# An antibody Fv against an HscB homolog

The target is a co-chaperone HscB homolog from Gammaproteobacteria, with the sequence: MNYFELFGLPEQFALDTQTLSDTYRQLQMQFHPDKFASRPERERLQAVQRAAQINDAFTTLKQPLARAEYLLSLHGTDIRAEQQTLKDPLFLMQQMEWREQLEAIPGADDVFGAILAFDRELAQVSAELFGELERQLDTGQWDAAADAVRKLKFMTKLHAELERLEDAQQEL

The starting Fv, numbered sequentially along each chain: VH: EVQLVQSGAEVKKPGASVKVSCKASGYTLKLLYVYWVRQAPGQGLEWIGEIYPKDGETNFNEKFKSRATLTVDTSTSTAYLELSSLRSEDTAVYYCARRRLGFYWGQGTLVTVSS VL: DIQMTQSPSSLSASVGDRVTITCKASQNIDMLLAWFQQKPGKAPKGLIYSAMYLQSGVPSRFSGSGSGTDFTLTISSLQPEDFATYYCQQTDSTPYTFGQGTKVEIK

The two are predicted to dock like this:
Amino acid sequence: MNYFELFGLPEQFALDTQTLSDTYRQLQMQFHPDKFASRPERERLQAVQRAAQINDAFTTLKQPLARAEYLLSLHGTDIRAEQQTLKDPLFLMQQMEWREQLEAIPGADDVFGAILAFDRELAQVSAELFGELERQLDTGQWDAAADAVRKLKFMTKLHAELERLEDAQQEL
Amino acid sequence: EVQLVQSGAEVKKPGASVKVSCKASGYTLKLLYVYWVRQAPGQGLEWIGEIYPKDGETNFNEKFKSRATLTVDTSTSTAYLELSSLRSEDTAVYYCARRRLGFYWGQGTLVTVSS
Amino acid sequence: DIQMTQSPSSLSASVGDRVTITCKASQNIDMLLAWFQQKPGKAPKGLIYSAMYLQSGVPSRFSGSGSGTDFTLTISSLQPEDFATYYCQQTDSTPYTFGQGTKVEIK
Repeated sequence: MNYFELFGLPEQFALDTQTLSDTYRQLQMQFHPDKFASRPERERLQAVQRAAQINDAFTTLKQPLARAEYLLSLHGTDIRAEQQTLKDPLFLMQQMEWREQLEAIPGADDVFGAILAFDRELAQVSAELFGELERQLDTGQWDAAADAVRKLKFMTKLHAELERLEDAQQEL
Repeated sequence: EVQLVQSGAEVKKPGASVKVSCKASGYTLKLLYVYWVRQAPGQGLEWIGEIYPKDGETNFNEKFKSRATLTVDTSTSTAYLELSSLRSEDTAVYYCARRRLGFYWGQGTLVTVSS
Repeated sequence: DIQMTQSPSSLSASVGDRVTITCKASQNIDMLLAWFQQKPGKAPKGLIYSAMYLQSGVPSRFSGSGSGTDFTLTISSLQPEDFATYYCQQTDSTPYTFGQGTKVEIK
């Protein structure tokens, strides 16, 4: 039983977050450990295992990147286990440009303005990548979807570097 | 860490003006966008406008554009909101906030407009 | 103006519950969305910026997700201090509009 089946959801990237949350709450009530406190040890262990399974499924399905990785794994693509590198040469060139822009920020005339402008660019690109990811998963383009996930992981890493840079400026 | 400290509560009559101050303590105000928000009693948050201290450029919610003035005194690291032609519906807590990657808020200034 | 619609308007929950609040934008705002917490009589407190990034000093039980028009704030294990009103705000284009708020109350 996969996570989508556990929640009674269609196996797809798009989902209704309200429905996901409501279903999670119902499952929590049904398998809450307190309901099994006076039960035999076997039943208590089963309830704990089911509660953990429900929590793992919710954690995975509520987060778009984790949901995408999970969907890819259901279709035989494991972006973590393979030595596959990102295969978009234009994006690789863009990575180099973004790193150069990031490194130049401390020397900018308006450092915090440059930080906010860079954050806005990263937000725009990330939103476009999520849109492409959804389309690729919905149309079974698993290799392209795996690359979109890799690109989004890079965007997250780059944003973390921007946060560290901002923190360094505030230490003053 | 930068803190935003706002001026004290004010009581005004309809038709008057109010000027609320927002002083940044810490390192620099000039590197930040300052924006203003208000909250009427029991209501949600309403964005008024923003000012970029480096060049003084402002953007306003059209609702307030004709009555609101935003200024900055960089020598004192203080931003100001002035709201004219006050009405009873302008009774609210007025907040300043500074924008970085995240948002940091002043403590608020209650402005009461009553006859 | 971009309209922001939060759901639900209020909810009741117990300490330890996982709470989820949604925010829907009337048009694409990429990931330019912030989440705020406000307790009665207090200034708002920033929680999440750019849809998913936790502000410094905010507990890790808070998380954000979403892009485009649909966004979610999650509190993984509700604490007594988390009973408050939560607001989203789009930060894409002026005027930077807020959602109407979601009041989280003790059950």

All structures here are computed, and every verdict on binding comes from a prediction of the interface rather than a measurement.

## 1. Heavy-chain L101I

Heavy-chain L101I makes for a worse predicted binder. In the parent, this CDR-H3 leucine nestles among target I115, D119, L162, E163 and E166, and its backbone hydrogen-bonds to E166. Isoleucine branches closer to the backbone and probably fits this site less well, though the variant has no reliable pose to inspect. Leucine stays.

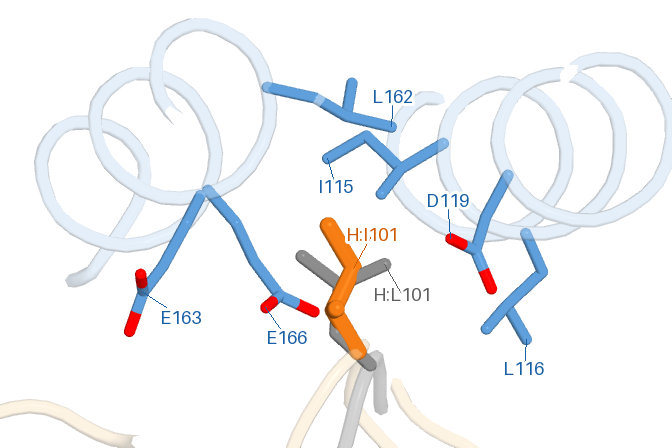
Heavy-chain L101I among target I115, D119, L162, E163 and E166, with the old side chain gray, the new one orange and the target's residues blue. Only one of the repeated predictions is pictured each time, with dashes for its possible hydrogen bonds; the text goes by what most predictions agree on, which may be fewer bonds.

## 2. Heavy-chain Y33W/light-chain M31W

The Y33W/M31W variant is predicted to bind far more weakly than the parent. Heavy-chain Y33, in CDR-H1, rests on target L116, while light-chain M31, in CDR-L1, lies against target A123, S126 and F130. With both tryptophans present, the model cannot place the antibody with confidence. Crowding is plausible, but we cannot assign it to either mutation, and both are dropped.

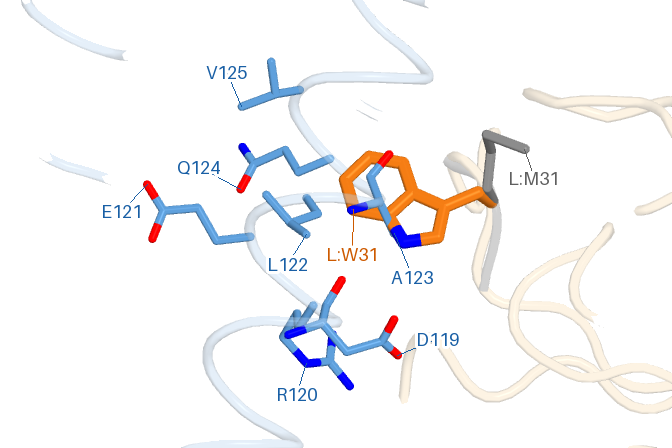
Light-chain M31W, laid onto the parent's pose, beside target residues D119 to V125.

## 3. Light-chain M31I

Set against the parent, light-chain M31I is a much weaker binder in the prediction. No dependable pose replaces the methionine's contacts with target A123, S126 and F130. Isoleucine is also hydrophobic, so I suspect this helical surface needs methionine's reach and flexibility. We keep M31.

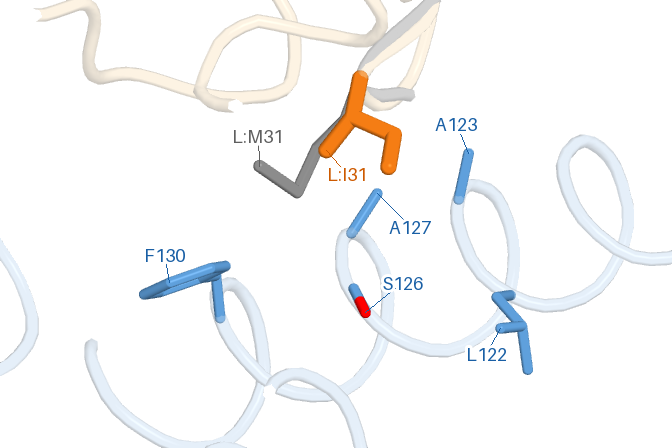
Light-chain M31I, superposed on the parent's pose, near target A123, S126 and F130.

## 4. Light-chain Y49F

With light-chain Y49F, predicted affinity falls sharply. This framework tyrosine packs against target H159 and E163 and hydrogen-bonds to E163. Phenylalanine lacks only the hydroxyl, which points to that bond as important, although the variant's pose is too uncertain to confirm it. The tyrosine remains.

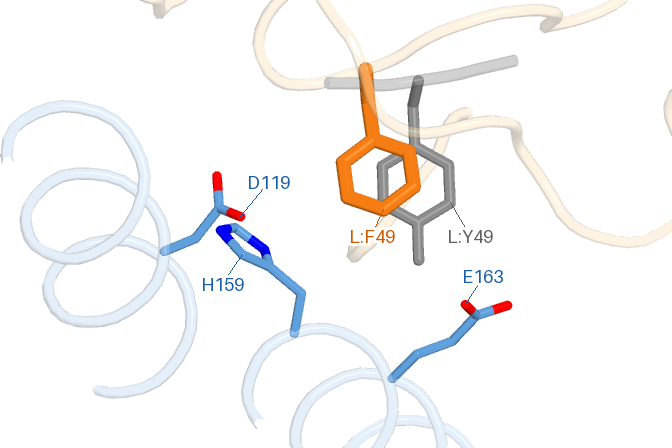
Light-chain Y49F with target D119, H159 and E163.

## 5. Heavy-chain Y33P

Heavy-chain Y33P gives a poorer modelled binder, with no trustworthy pose. Proline may be too short to cover target L116 as the tyrosine does, and it also constrains the backbone and removes an amide hydrogen. The parent is unchanged.

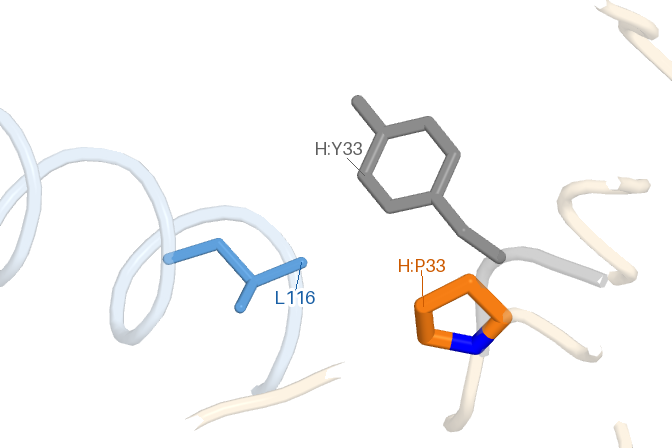
Heavy-chain Y33P next to target L116.

## 6. Heavy-chain R100S

Compared with the parent, heavy-chain R100S is expected to bind far more tightly. The CDR-H3 arginine forms a salt bridge with target E166 and also leans on Q170. Serine gives these up, but still touches E166 and hydrogen-bonds to it. Meanwhile, a close approach between heavy-chain R99 and target R120, both positive, disappears. The smaller, neutral residue may let the loop settle with less repulsion. R100S becomes the parent.

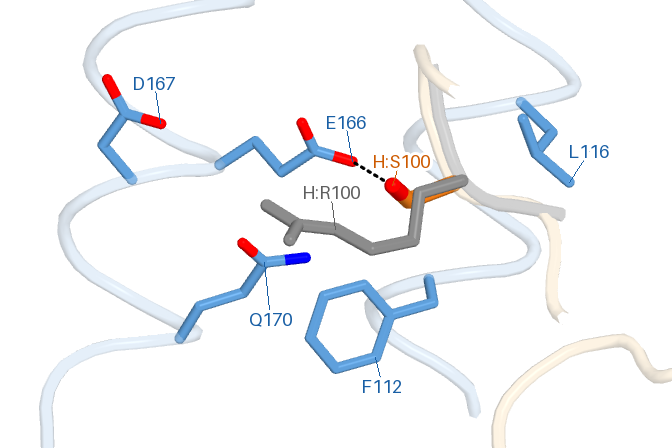
Heavy-chain R100S with target F112, L116, E166, D167 and Q170.

## 7. Light-chain Y53T

The light-chain Y53T variant is predicted to be a far weaker binder than its parent. In CDR-L2, Y53 lies against target H159, and threonine probably lacks the reach and flat face to do the same. The model offers no firm pose to check this against. We keep Y53.

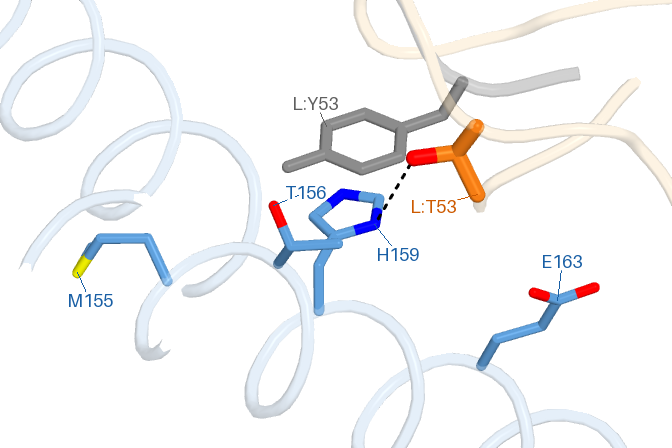
Light-chain Y53T near target M155, T156, H159 and E163.

## 8. Heavy-chain S100L

Computed affinity decreases with heavy-chain S100L. Leucine touches target F112 and E166 but cannot make serine's hydrogen bond. Heavy-chain L32 loses F112, and heavy-chain R99 again approaches target R120, while light-chain Y53 picks up target T156. Both larger residues at position 100 come with that arginine repulsion, which suggests that bulk here seats the loop less favorably. Serine stays.

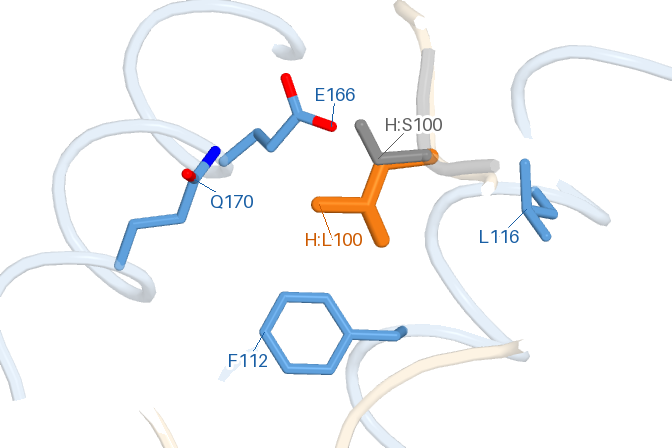
Heavy-chain S100L with target F112, L116, E166 and Q170.

## 9. Light-chain D30E

Light-chain D30E makes for a worse binder in the model. This CDR-L1 residue touches target Q124 and A127 as either aspartate or glutamate, so the contacts do not explain the loss. Aspartate is retained.

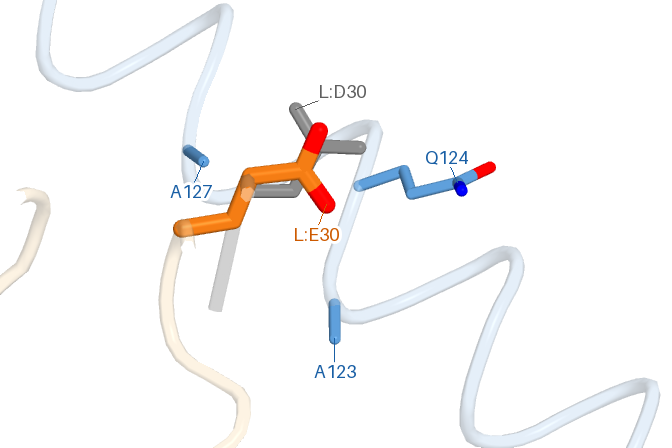
Light-chain D30E beside target A123, Q124 and A127.

## 10. Heavy-chain K54E

Heavy-chain K54E is predicted to bind more weakly than the parent. The CDR-H2 lysine only grazes target D109 and D110, but glutamate puts a negative charge close to D110, the likeliest cause. Elsewhere, heavy-chain Y27 gains target Q170, heavy-chain L32 loses target F112, and heavy-chain R99 moves back toward target R120. We keep the lysine.

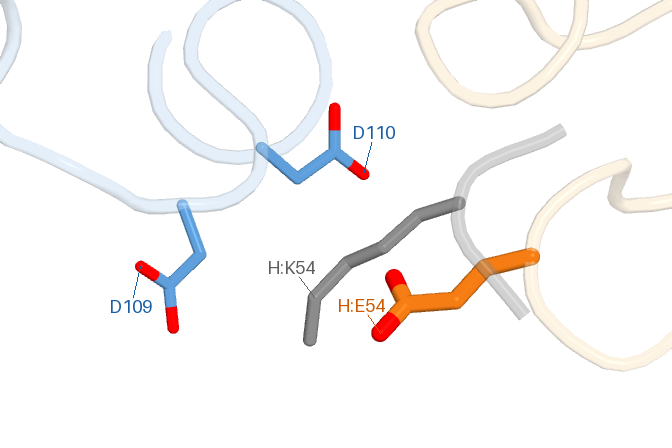
Heavy-chain K54E facing target D109 and D110.

## 11. Heavy-chain L29D/light-chain D92Y

Relative to the parent, L29D/D92Y is a stronger predicted binder. Heavy-chain position 29, in CDR-H1, has no persistent target contact before or after. Light-chain position 92, in CDR-L3, loses its salt bridge to target R120 but keeps its backbone hydrogen bond to that residue. These contacts do not account for the gain, and neither mutation is tested alone. Both pass into the new parent.

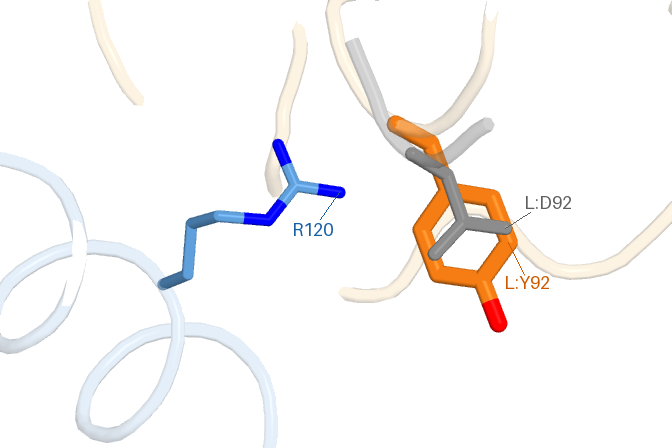
Light-chain D92Y beside target R120.

## 12. Heavy-chain L32G

Predicted affinity is roughly maintained with heavy-chain L32G. The CDR-H1 leucine packs against target F112, which glycine hardly reaches, so this side chain seems to contribute little overall. With no clear gain, the parent stands.

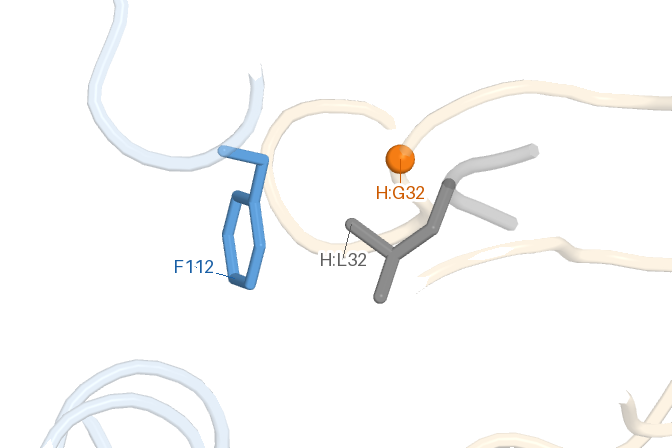
Heavy-chain L32G next to target F112.

## 13. Heavy-chain Y52N

Heavy-chain Y52N yields a better modelled binder. The CDR-H2 tyrosine both hydrogen-bonds to target D110 and presses against it, whereas asparagine keeps just the bond. A compact polar donor may suit this charged loop better than an aromatic ring. Y52N is carried forward.

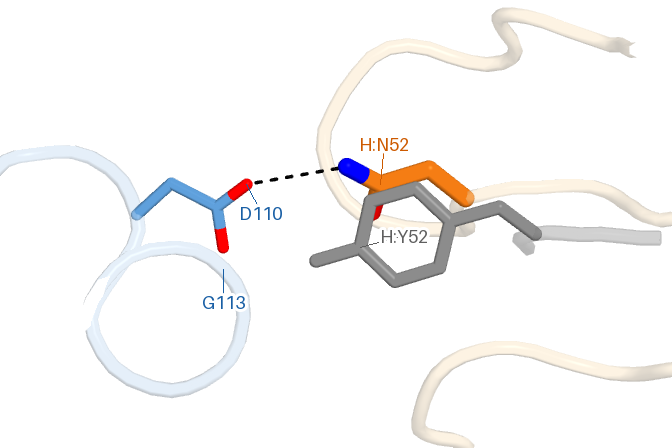
Heavy-chain Y52N with target D110 and G113.

## 14. Heavy-chain L32V

Heavy-chain L32V and the parent are expected to bind about equally. Valine keeps target F112 and adds L116. Heavy-chain S100 recovers its hydrogen bond to target E166, absent in this parent, and light-chain T22 touches target T17, but heavy-chain R98 loses a hydrogen bond to target Q170. As with glycine, the position appears tolerant. Leucine stays.

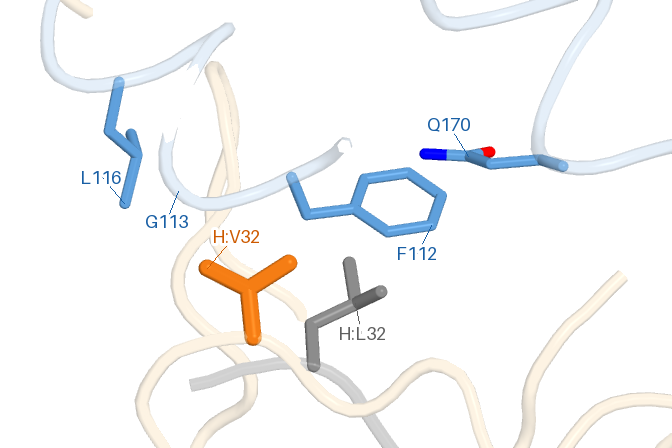
Heavy-chain L32V among target F112, G113, L116 and Q170.

## 15. Heavy-chain Y33L

The heavy-chain Y33L variant is a roughly equivalent binder by prediction. Leucine covers target L116 as tyrosine does, suggesting that a medium-sized nonpolar surface is enough and the ring is dispensable. The parent keeps Y33.

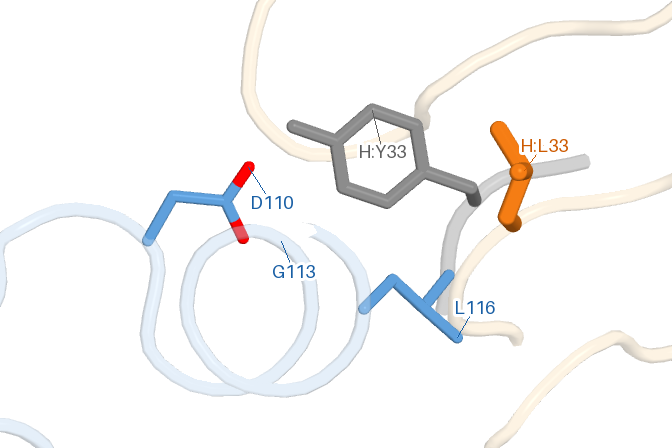
Heavy-chain Y33L near target D110, G113 and L116.

## The final design

The best design carries heavy-chain L29D/Y52N/R100S and light-chain D92Y. Its modelled interface is confident, and it is predicted to bind far better than the starting Fv.

Its sequence is: VH: EVQLVQSGAEVKKPGASVKVSCKASGYTDKLLYVYWVRQAPGQGLEWIGEINPKDGETNFNEKFKSRATLTVDTSTSTAYLELSSLRSEDTAVYYCARRSLGFYWGQGTLVTVSS VL: DIQMTQSPSSLSASVGDRVTITCKASQNIDMLLAWFQQKPGKAPKGLIYSAMYLQSGVPSRFSGSGSGTDFTLTISSLQPEDFATYYCQQTYSTPYTFGQGTKVEIK

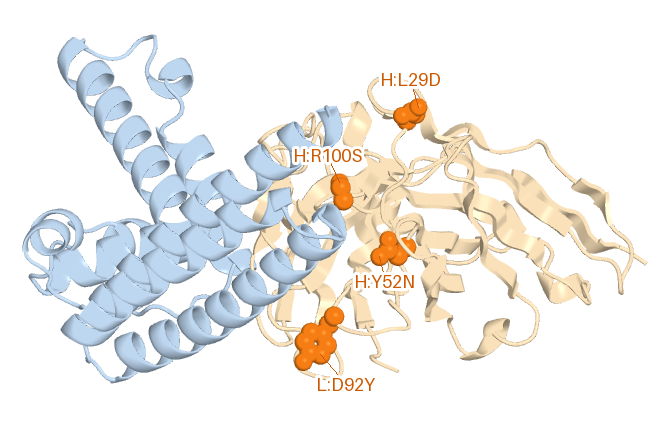
The final complex, with the target pale blue, the binder pale orange and the side chains that differ from the start as orange spheres.

## What this target wants

The predictions favor a binder that spans the target's helical stretches F112–F130 and H159–E166 with well-fitted side chains. They prefer leucine at heavy-chain 101, which touches both stretches, and flexible methionine at light-chain 31; isoleucine does worse at each. By target H159 and E163, they favor the tyrosines at light-chain 49 and 53, apparently for the hydroxyl of the first and the ring of the second. Light-chain 30 does better as aspartate than as glutamate, for reasons that remain unclear.

Small polar residues are favored near target acids: serine at heavy-chain 100 and asparagine at heavy-chain 52. Serine's own bond to target E166 is missing from the final model, so its size may matter more. Over target L116, heavy-chain 33 accepts tyrosine or leucine, and heavy-chain 32 tolerates smaller residues.

The models argue against proline at heavy-chain 33, paired tryptophans at heavy-chain 33 and light-chain 31, bulk at heavy-chain 100, and an acid facing target D110. A salt bridge need not be preserved for its own sake, since variants that give one up at target E166 or R120 are predicted to bind better.